# A Nanobody Against a DUF2442 Protein: Questions at the Interface

## The target and its site

What is the target? It is a DUF2442 domain-containing protein from Pseudomonadota, and the sequence here may be a single domain of it.

Target sequence: MYPSVKHVVPAEDYTLSIDFDNGERGTLDMKPFLDFGVFQRLKDRAAFNRVRVVFDTVEWDTGIDLDPEFVYRKCRLLNTQQSDAPTHISESAKPA

What does its site offer? There is a greasy surface (P32, F33, F36, V38, F39, F70), an acidic stretch (D65, D67, E69) and a basic one (R73, K74, R76). The binder is a nanobody, which meets the site with its three CDR loops and some framework.

Starting design: QVQLVESGGGSVQAGGSLRLSCAASGVTGGIDIMGWFRQAPGKQREFVAAILWTERNKYYADSVKGRFTITRDNAKNTMYLQMDSLKPEDTAVYYCNALIEDSPDNYQIYWGQGTQVTVSS

Here is the predicted structure of the unmutated complex.
């Protein structure tokens, strides 16, 4: 059984930042898939950005979705450490 | 060394059926996505259908929905396109392609040489 997607954030470089319900986080690079068939419509920046969690995976407003197994196996999983590299350390605010 | 070979093209009358095959060889891992494109003379290559390796996600161009069916046989690394209710506008060279991760984070798209489908009225 594969972890479910809990949160997704699209980026300008056509990657998705994904949080899974098992606490893992990863990056899914969609660039290789954008040249392939139906995914070519996601090259439009606005279309790519209209992605959301639906049930246990991601779906775009165009109706394109991905198998949860595909998402998890193709994600590049990151270190689970909570501190991210700050852009500048002039403010010590709690993360939102 | 990855090679995709199409077969099953030919000539049929409108309303007829054909089944295309695309066999992949030289693949040591899994093929993430396989698909079909077609190109008629003087036109741009257009998407026809695609299938993920899990077979649960299939995608079709609107012009072929309900008439074409994509399937795959993982044991043979072979994809099929069943084409029913063929129309003259389906006449084209049909190409298969596949997205393969040759090494970690190194993706390549491979194309076959194409097979001619001709539908006469």

Both chains are numbered sequentially, not by an antibody scheme. Every structure and every verdict on binding below is computed; none is measured. Each trial is compared with the incumbent, the best design so far, which at first is the starting design.

## CDR2 and CDR3 over the greasy surface

Trial 1. Problem: In CDR2, Y59 packs on the target's V38 and F39 and hydrogen-bonds to the backbone of D65. In CDR3, N97 and L99 pack on F36, L99 also on F33, and A98 only grazes F36. Is the nanobody predicted to be a worse binder after Y59->R, N97->V, A98->W and L99->Y than the incumbent is?

Solution: Yes, it is predicted to bind far worse, and the incumbent stays. The model settles on no reliable pose, so there are no new contacts to read. One possible reason is that arginine puts a charge where an aromatic ring met V38 and F39.

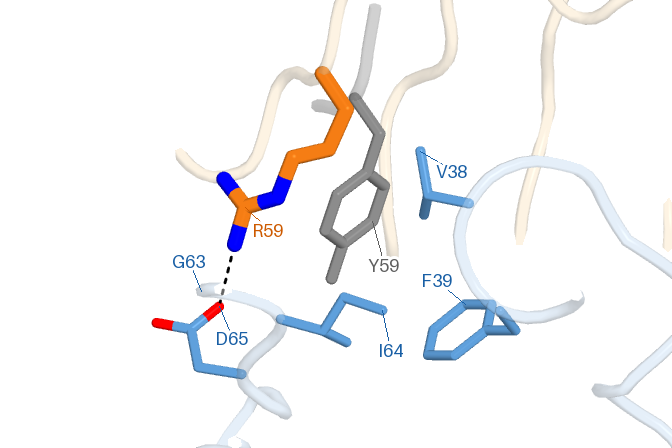
Close-up of Y59->R near the target's V38, F39 and D65, with the old side chain gray, the new one orange and target residues blue. Dashes in these pictures mark polar contacts in a single prediction; the description keeps to bonds found in a majority of the models.

Trial 2. Problem: D32 in CDR1 packs on K74 and forms a salt bridge with it. S103 in CDR3 has no steady contact with the target. What is the expected effect of D32->E with S103->A on binding?

Solution: Neutral. The incumbent is kept. E32 holds the same packing and salt bridge with K74, and A103 still touches nothing steadily, while the binder's N57 gains a hydrogen bond to the backbone of D65. Probably the result is flat because the acid's charge is preserved.

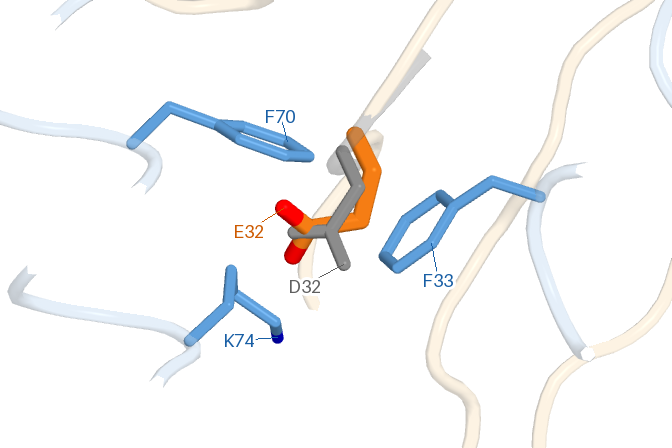
Close-up of D32->E, with the target's F33, F70 and K74.

Trial 3. Problem: N97 and L99 come up again, the first packing on F36 and the second on F33 and F36. I would appreciate knowing whether N97->E with L99->W is predicted to improve or spoil binding to the target.

Solution: It is predicted to spoil it, by a wide margin, so neither mutation is carried forward. No dependable pose emerges. Glutamate may be a poor neighbour for F36, since it brings a charge to a greasy surface, but the pair cannot be separated.

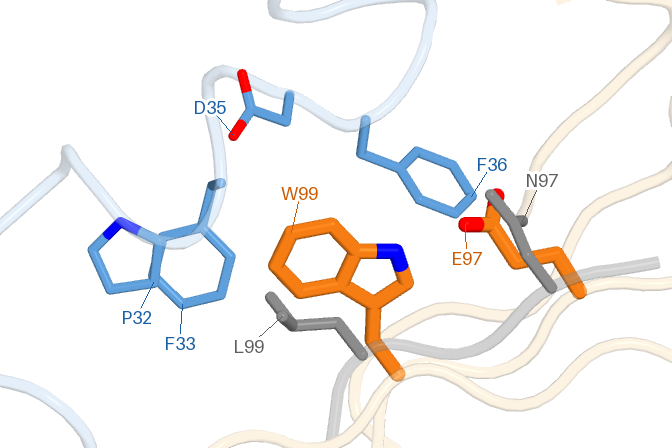
Close-up of L99->W and N97->E, with the target's P32, F33, D35 and F36.

Trial 4. Problem: T54 in CDR2 hydrogen-bonds to D67 and packs on D67 and E69. In CDR3, A98 grazes F36, E101 forms a salt bridge with K74, and Y107 packs on P32 and F33 and hydrogen-bonds to K74. Which direction does the predicted affinity move with T54->N, A98->W, E101->Q and Y107->Q?

Solution: Downward, and steeply; the incumbent is unchanged. The complex is not modelled with confidence. Two of the mutations plausibly hurt near K74, as glutamine has neither glutamate's charge nor tyrosine's ring.

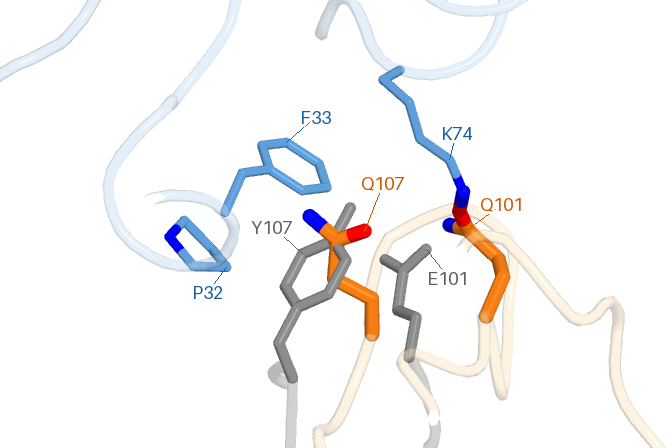
Close-up of Y107->Q and E101->Q, with the target's P32, F33 and K74.

Trial 5. Problem: Y107->Q returns, now beside G35->Y in CDR1, where the glycine scarcely meets F36. Characterise the expected effect on binding.

Solution: Unfavourable: predicted binding suffers, though less drastically than in the trial before. The incumbent holds. Again the pose is unreliable. The lost aromatic ring at 107 may contribute, as may the bulk added at 35.

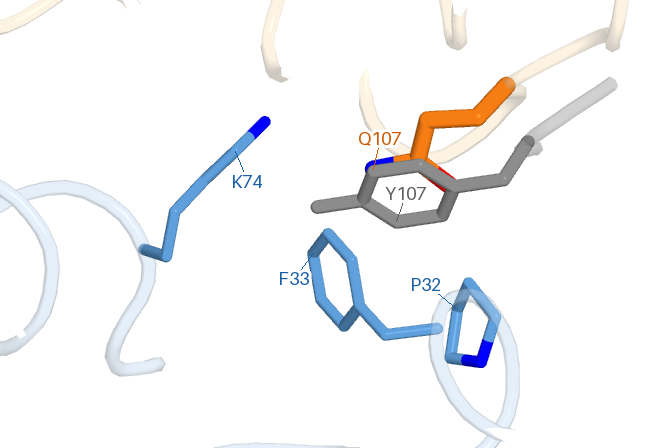
Close-up of Y107->Q, with the target's P32, F33 and K74.

## CDR1 and its neighbours

Trial 6. Problem: I33 in CDR1 packs on F33, F36 and F39, and M34 beside it just brushes F36. In CDR3, L99 packs on F33 and F36, and D105 forms a salt bridge with R76. Is the design predicted to bind worse than the incumbent after I33->Q, M34->L, L99->V and D105->S?

Solution: Yes, far worse, and all four are dropped. The model offers no trustworthy arrangement. A polar glutamine among three phenylalanines is one likely difficulty, and serine cannot replace aspartate's charge near R76.

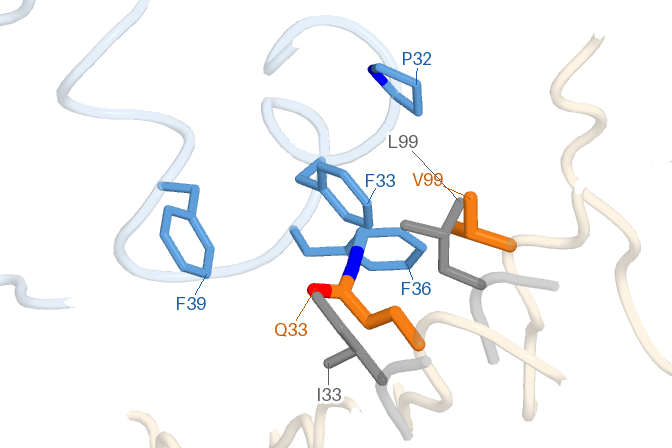
Close-up of I33->Q and L99->V, with the target's P32, F33, F36 and F39.

Trial 7. Problem: T54 hydrogen-bonds to D67 and packs on D67 and E69, while L99 packs on F33 and F36. What is the predicted effect of T54->N with L99->V?

Solution: Negative, and strongly so; the incumbent remains. No firm pose is found. Valine is smaller than leucine and may fill the space by F33 and F36 less well, though T54->N could share the blame.

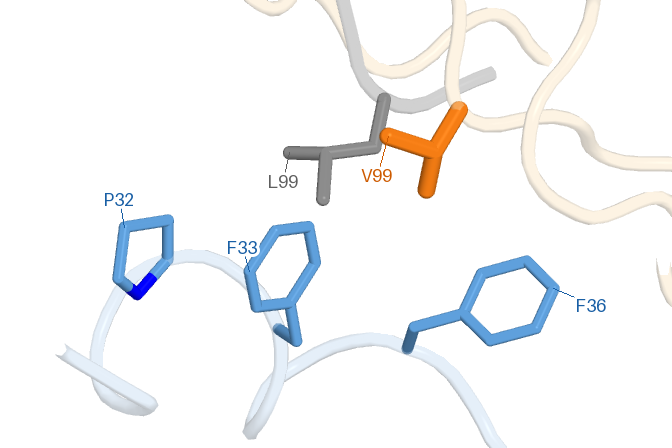
Close-up of L99->V, with the target's P32, F33 and F36.

Trial 8. Problem: I33 packs on F33, F36 and F39, and R56 in CDR2 forms a salt bridge with D67. Please say whether I33->D with R56->H is expected to improve or spoil binding.

Solution: It is expected to spoil it badly, and the incumbent stands. The pose cannot be trusted. Aspartate probably suits this spot poorly, being charged where the target presents phenylalanines.

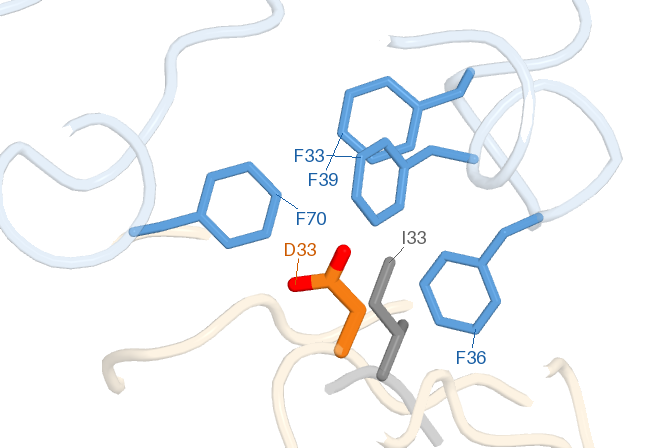
Close-up of I33->D, with the target's F33, F36, F39 and F70.

Trial 9. Problem: D32 packs on and salt-bridges K74, I33 packs on F33, F36 and F39, and N57 in CDR2 hydrogen-bonds to D65 and to the backbone of D67. N106 in CDR3 has no steady contact. Which direction does predicted affinity move with D32->E, I33->A, N57->Q and N106->V?

Solution: Upward, by a large step. All four mutations are carried forward in a new incumbent. E32 now also packs on F33 and salt-bridges R73 as well as K74. A33 keeps only F36. Q57 hydrogen-bonds to D65 and to the backbones of D65 and D67, and packs on L66 and D67. V106 touches nothing steadily. Elsewhere, E55 gains packing on D67, E69 and F70, while W53 loses its packing on E69, F70 and R73. The longer side chains at 32 and 57 may help by reaching more of the target, but no single mutation can take the credit.

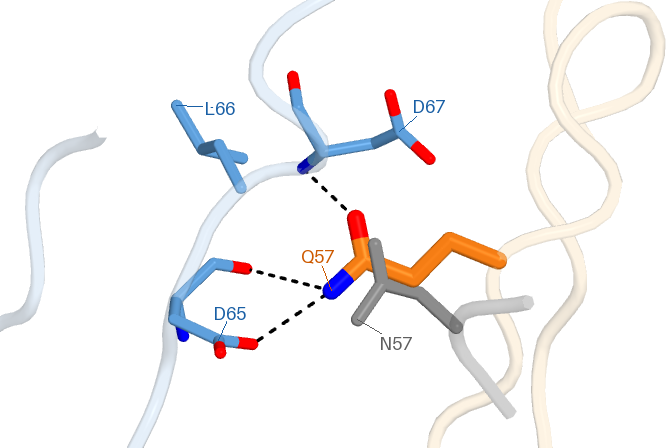
Close-up of N57->Q, with the target's D65, L66 and D67.

Trial 10. Problem: In this incumbent, G30 in CDR1 has no steady contact and T54 hardly meets R73. Characterise the predicted effect of G30->I with T54->I.

Solution: Favourable: binding is predicted to improve, and both mutations join the incumbent. I54 packs on R73, while I30 still lacks a steady contact. The larger nonpolar side chain at 54 probably helps by covering part of R73, but I30 is not ruled out.

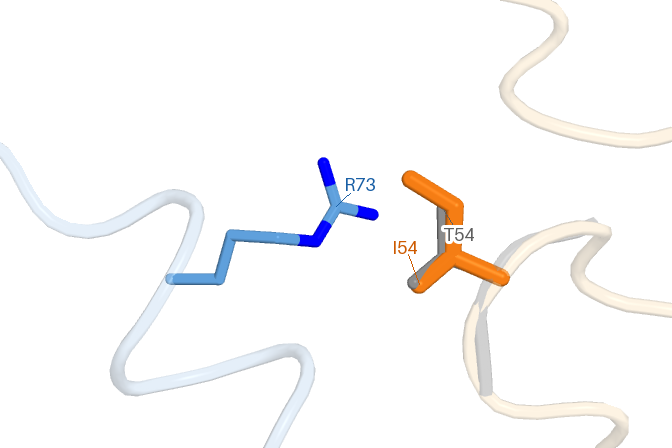
Close-up of T54->I, with the target's R73.

## CDR2 between the phenylalanines and the acidic stretch

Trial 11. Problem: L52 packs on F39 and F70; Y59 packs on V38 and F39 and hydrogen-bonds to the backbone of D65. Is the binder predicted to be worse than the incumbent after L52->Y and Y59->R?

Solution: Yes, much worse, so the incumbent is retained. There is no convincing pose. As in trial 1, arginine's charge may fit badly beside V38 and F39.

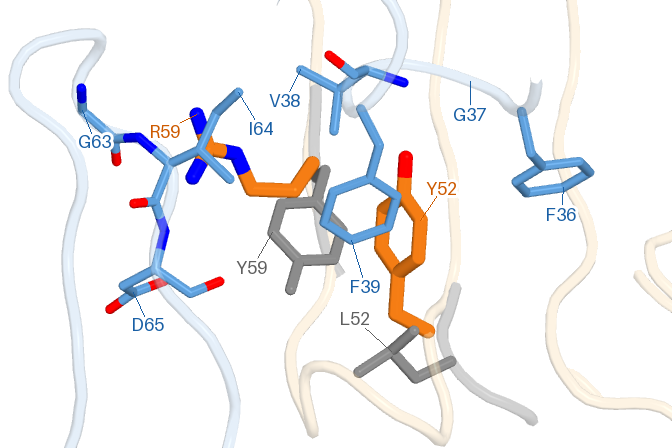
Close-up of Y59->R and L52->Y, the variant laid onto the earlier design's pose, with the target's V38, F39 and D65.

Trial 12. Problem: E32 packs on F33 and K74 and salt-bridges R73 and K74. I54 packs on R73, Q57 bonds to D65 and the D65 and D67 backbones while packing on L66 and D67, and I100 in CDR3 has no steady contact. What is the expected effect of E32->D, I54->T, Q57->H and I100->V?

Solution: Negative, by a wide margin; none is kept. D32 retains K74 but loses F33 and R73. T54 exchanges R73 for a hydrogen bond to D67, H57 loses the backbone bonds, and V100 remains without steady contact. The shorter acid's loss of R73 is one plausible cost among several.

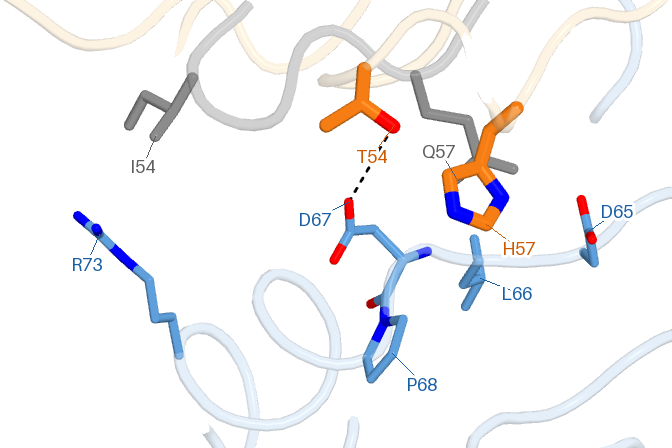
Close-up of Q57->H and I54->T, with the target's D65, L66, D67 and R73.

Trial 13. Problem: L52 packs on F39 and F70. E55 packs on D67, E69 and F70 and salt-bridges R73. In CDR3, A98 skims F36 and I109 packs on D35 and F36. Would L52->K, E55->Y, A98->T and I109->L be predicted to improve or spoil binding?

Solution: They are predicted to spoil it severely, and the incumbent persists. The modelled pose is too uncertain to interpret. Lysine's charge probably sits poorly by F39 and F70, and tyrosine cannot supply E55's charge to R73.

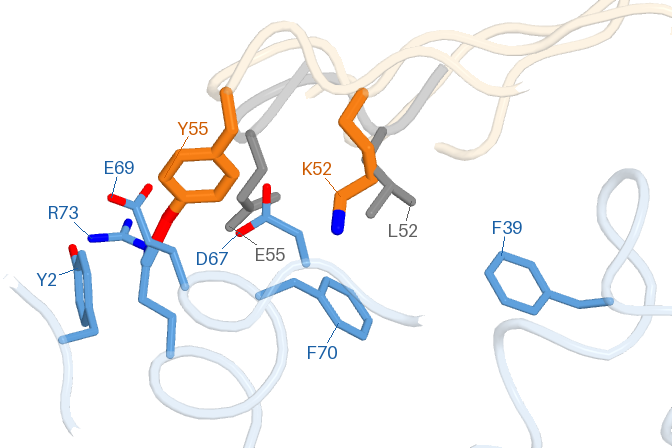
Close-up of E55->Y and L52->K, with the target's F39, D67, E69, F70 and R73.

Trial 14. Problem: A33 packs on F36, whereas I30, K58 in CDR2 and D102 in CDR3 make no steady contact. Where does predicted affinity go with I30->T, A33->V, K58->T and D102->E?

Solution: Nowhere; it stays about level, and the incumbent is kept. V33 adds packing on F33 to that on F36, and the other three still lack steady contacts. The contacts do not explain why the extra packing brings no predicted gain.

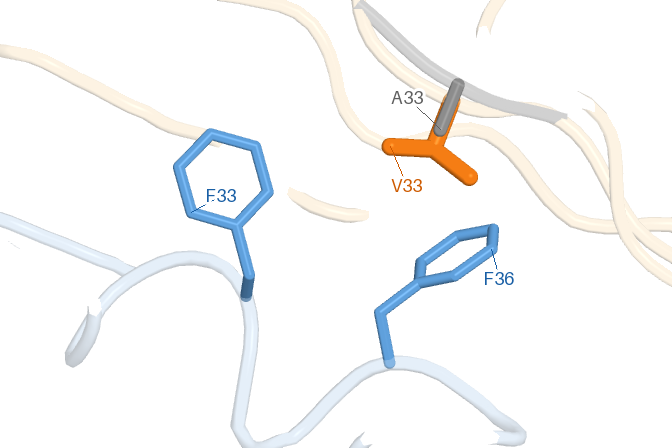
Close-up of A33->V, the old binder laid onto the new pose, with the target's F33 and F36.

## CDR3 and the charged edge

Trial 15. Problem: Y107 packs on P32 and hydrogen-bonds to K74, and I109 packs on D35 and F36. Characterise the predicted effect of Y107->D with I109->P.

Solution: Unfavourable: binding is predicted to suffer greatly, and the incumbent stays. D107 still packs on P32 and now salt-bridges K74, but P109 has no steady contact. F37 and A50 gain packing on F36, and L99 on P32, while E32 loses F33 and L52 loses F39. Losing isoleucine's nonpolar contact with F36 may outweigh the new salt bridge.

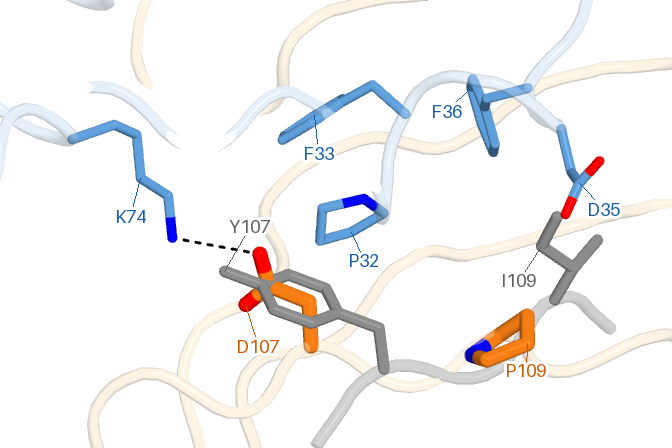
Close-up of Y107->D and I109->P, with the target's P32, F33, D35, F36 and K74.

Trial 16. Problem: E32 packs on F33 and K74 and salt-bridges R73 and K74; E55 packs on D67, E69 and F70 and salt-bridges R73. L52 packs on F39 and F70, and N97 on F36. Is this a worse binder, by prediction, after E32->Q, L52->F, E55->G and N97->G?

Solution: Yes, far worse; the incumbent is untouched. Q32 keeps F33 and a hydrogen bond to K74, F52 adds F33, and G55 and G97 hardly meet their old partners. F37 gains F36, I54 gains E69, and R56's backbone hydrogen-bonds to D67, but Q57 loses L66 and its bonds to the D65 and D67 backbones. Removing two negative charges near R73 is a likely cost.

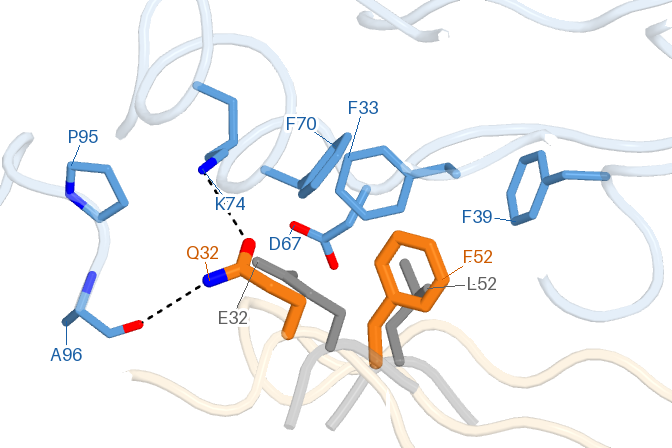
Close-up of E32->Q and L52->F, with the target's F33, F39, F70 and K74.

Trial 17. Problem: A33 packs on F36, A98 grazes it, E55 packs on D67, E69 and F70 and salt-bridges R73, and Y107 packs on P32 and hydrogen-bonds to K74. What is the predicted effect of A33->F, E55->Q, A98->W and Y107->Q?

Solution: Negative, and heavily; the incumbent remains. No pose earns confidence. Glutamine's lack of charge opposite R73 may be part of it, alongside the bulk added at 33 and 98.

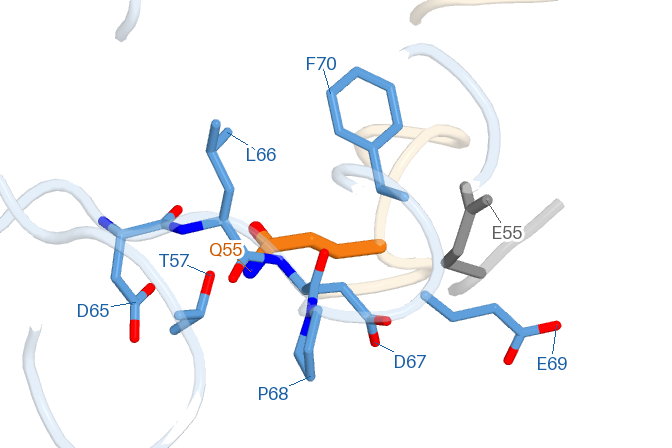
Close-up of E55->Q, the variant laid onto the earlier design's pose, with the target's D67, E69 and F70.

Trial 18. Problem: A33 packs on F36 and D105 salt-bridges R76. Is A33->S with D105->V predicted to improve or spoil binding?

Solution: It is predicted to spoil it, plainly rather than drastically, and neither mutation is adopted. S33 still packs on F36. V105 loses the salt bridge but gains a backbone-to-backbone hydrogen bond with the target's H88. Valine's lack of charge near R76 is the likelier cause.

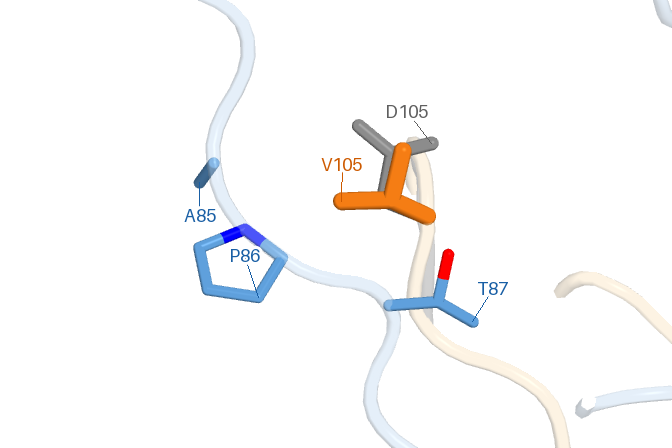
Close-up of D105->V, the old binder laid onto the new pose, with the target's A85, P86 and T87.

## The best design and what this target wants from a binder

Which design is best? It is the incumbent formed in trial 10, predicted to bind far better than the start. It carries G30->I, D32->E, I33->A, T54->I, N57->Q and N106->V.

Final design: QVQLVESGGGSVQAGGSLRLSCAASGVTGIIEAMGWFRQAPGKQREFVAAILWIERQKYYADSVKGRFTITRDNAKNTMYLQMDSLKPEDTAVYYCNALIEDSPDVYQIYWGQGTQVTVSS

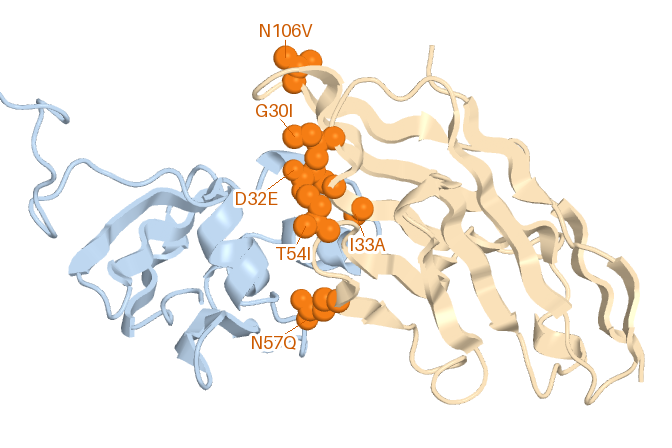
The whole final complex, target pale blue and binder pale orange, with side chains that differ from the start as orange spheres.

What do the predictions favor? Against the basic stretch, they favor acids: E32 and E55 by R73, E32 and E101 by K74, and D105 by R76. Neutral replacements at these positions appear only in trials that lose, always alongside other mutations.

Against the greasy surface, they favor L52, Y59, L99 and I109 as they are. Every replacement tried there, even a nonpolar one, belongs to a losing set. At 33, small and nonpolar works: alanine is in the best design and valine comes out level, while glutamine, aspartate, serine and phenylalanine all sit in losing sets. Y107 also looks worth keeping for P32 and K74, as both glutamine and aspartate accompany losses.

Along the acidic stretch, Q57 is favored for its hydrogen bonds to D65 and the neighbouring backbone, and I54 for its cover over R73.

What should be avoided? Charge beside the phenylalanines, lost acids near R73, K74 and R76, and bulk at A98, where tryptophan appears only in losing sets. Because mutations always came in groups, these are leanings of the predictions, not proof about any one residue.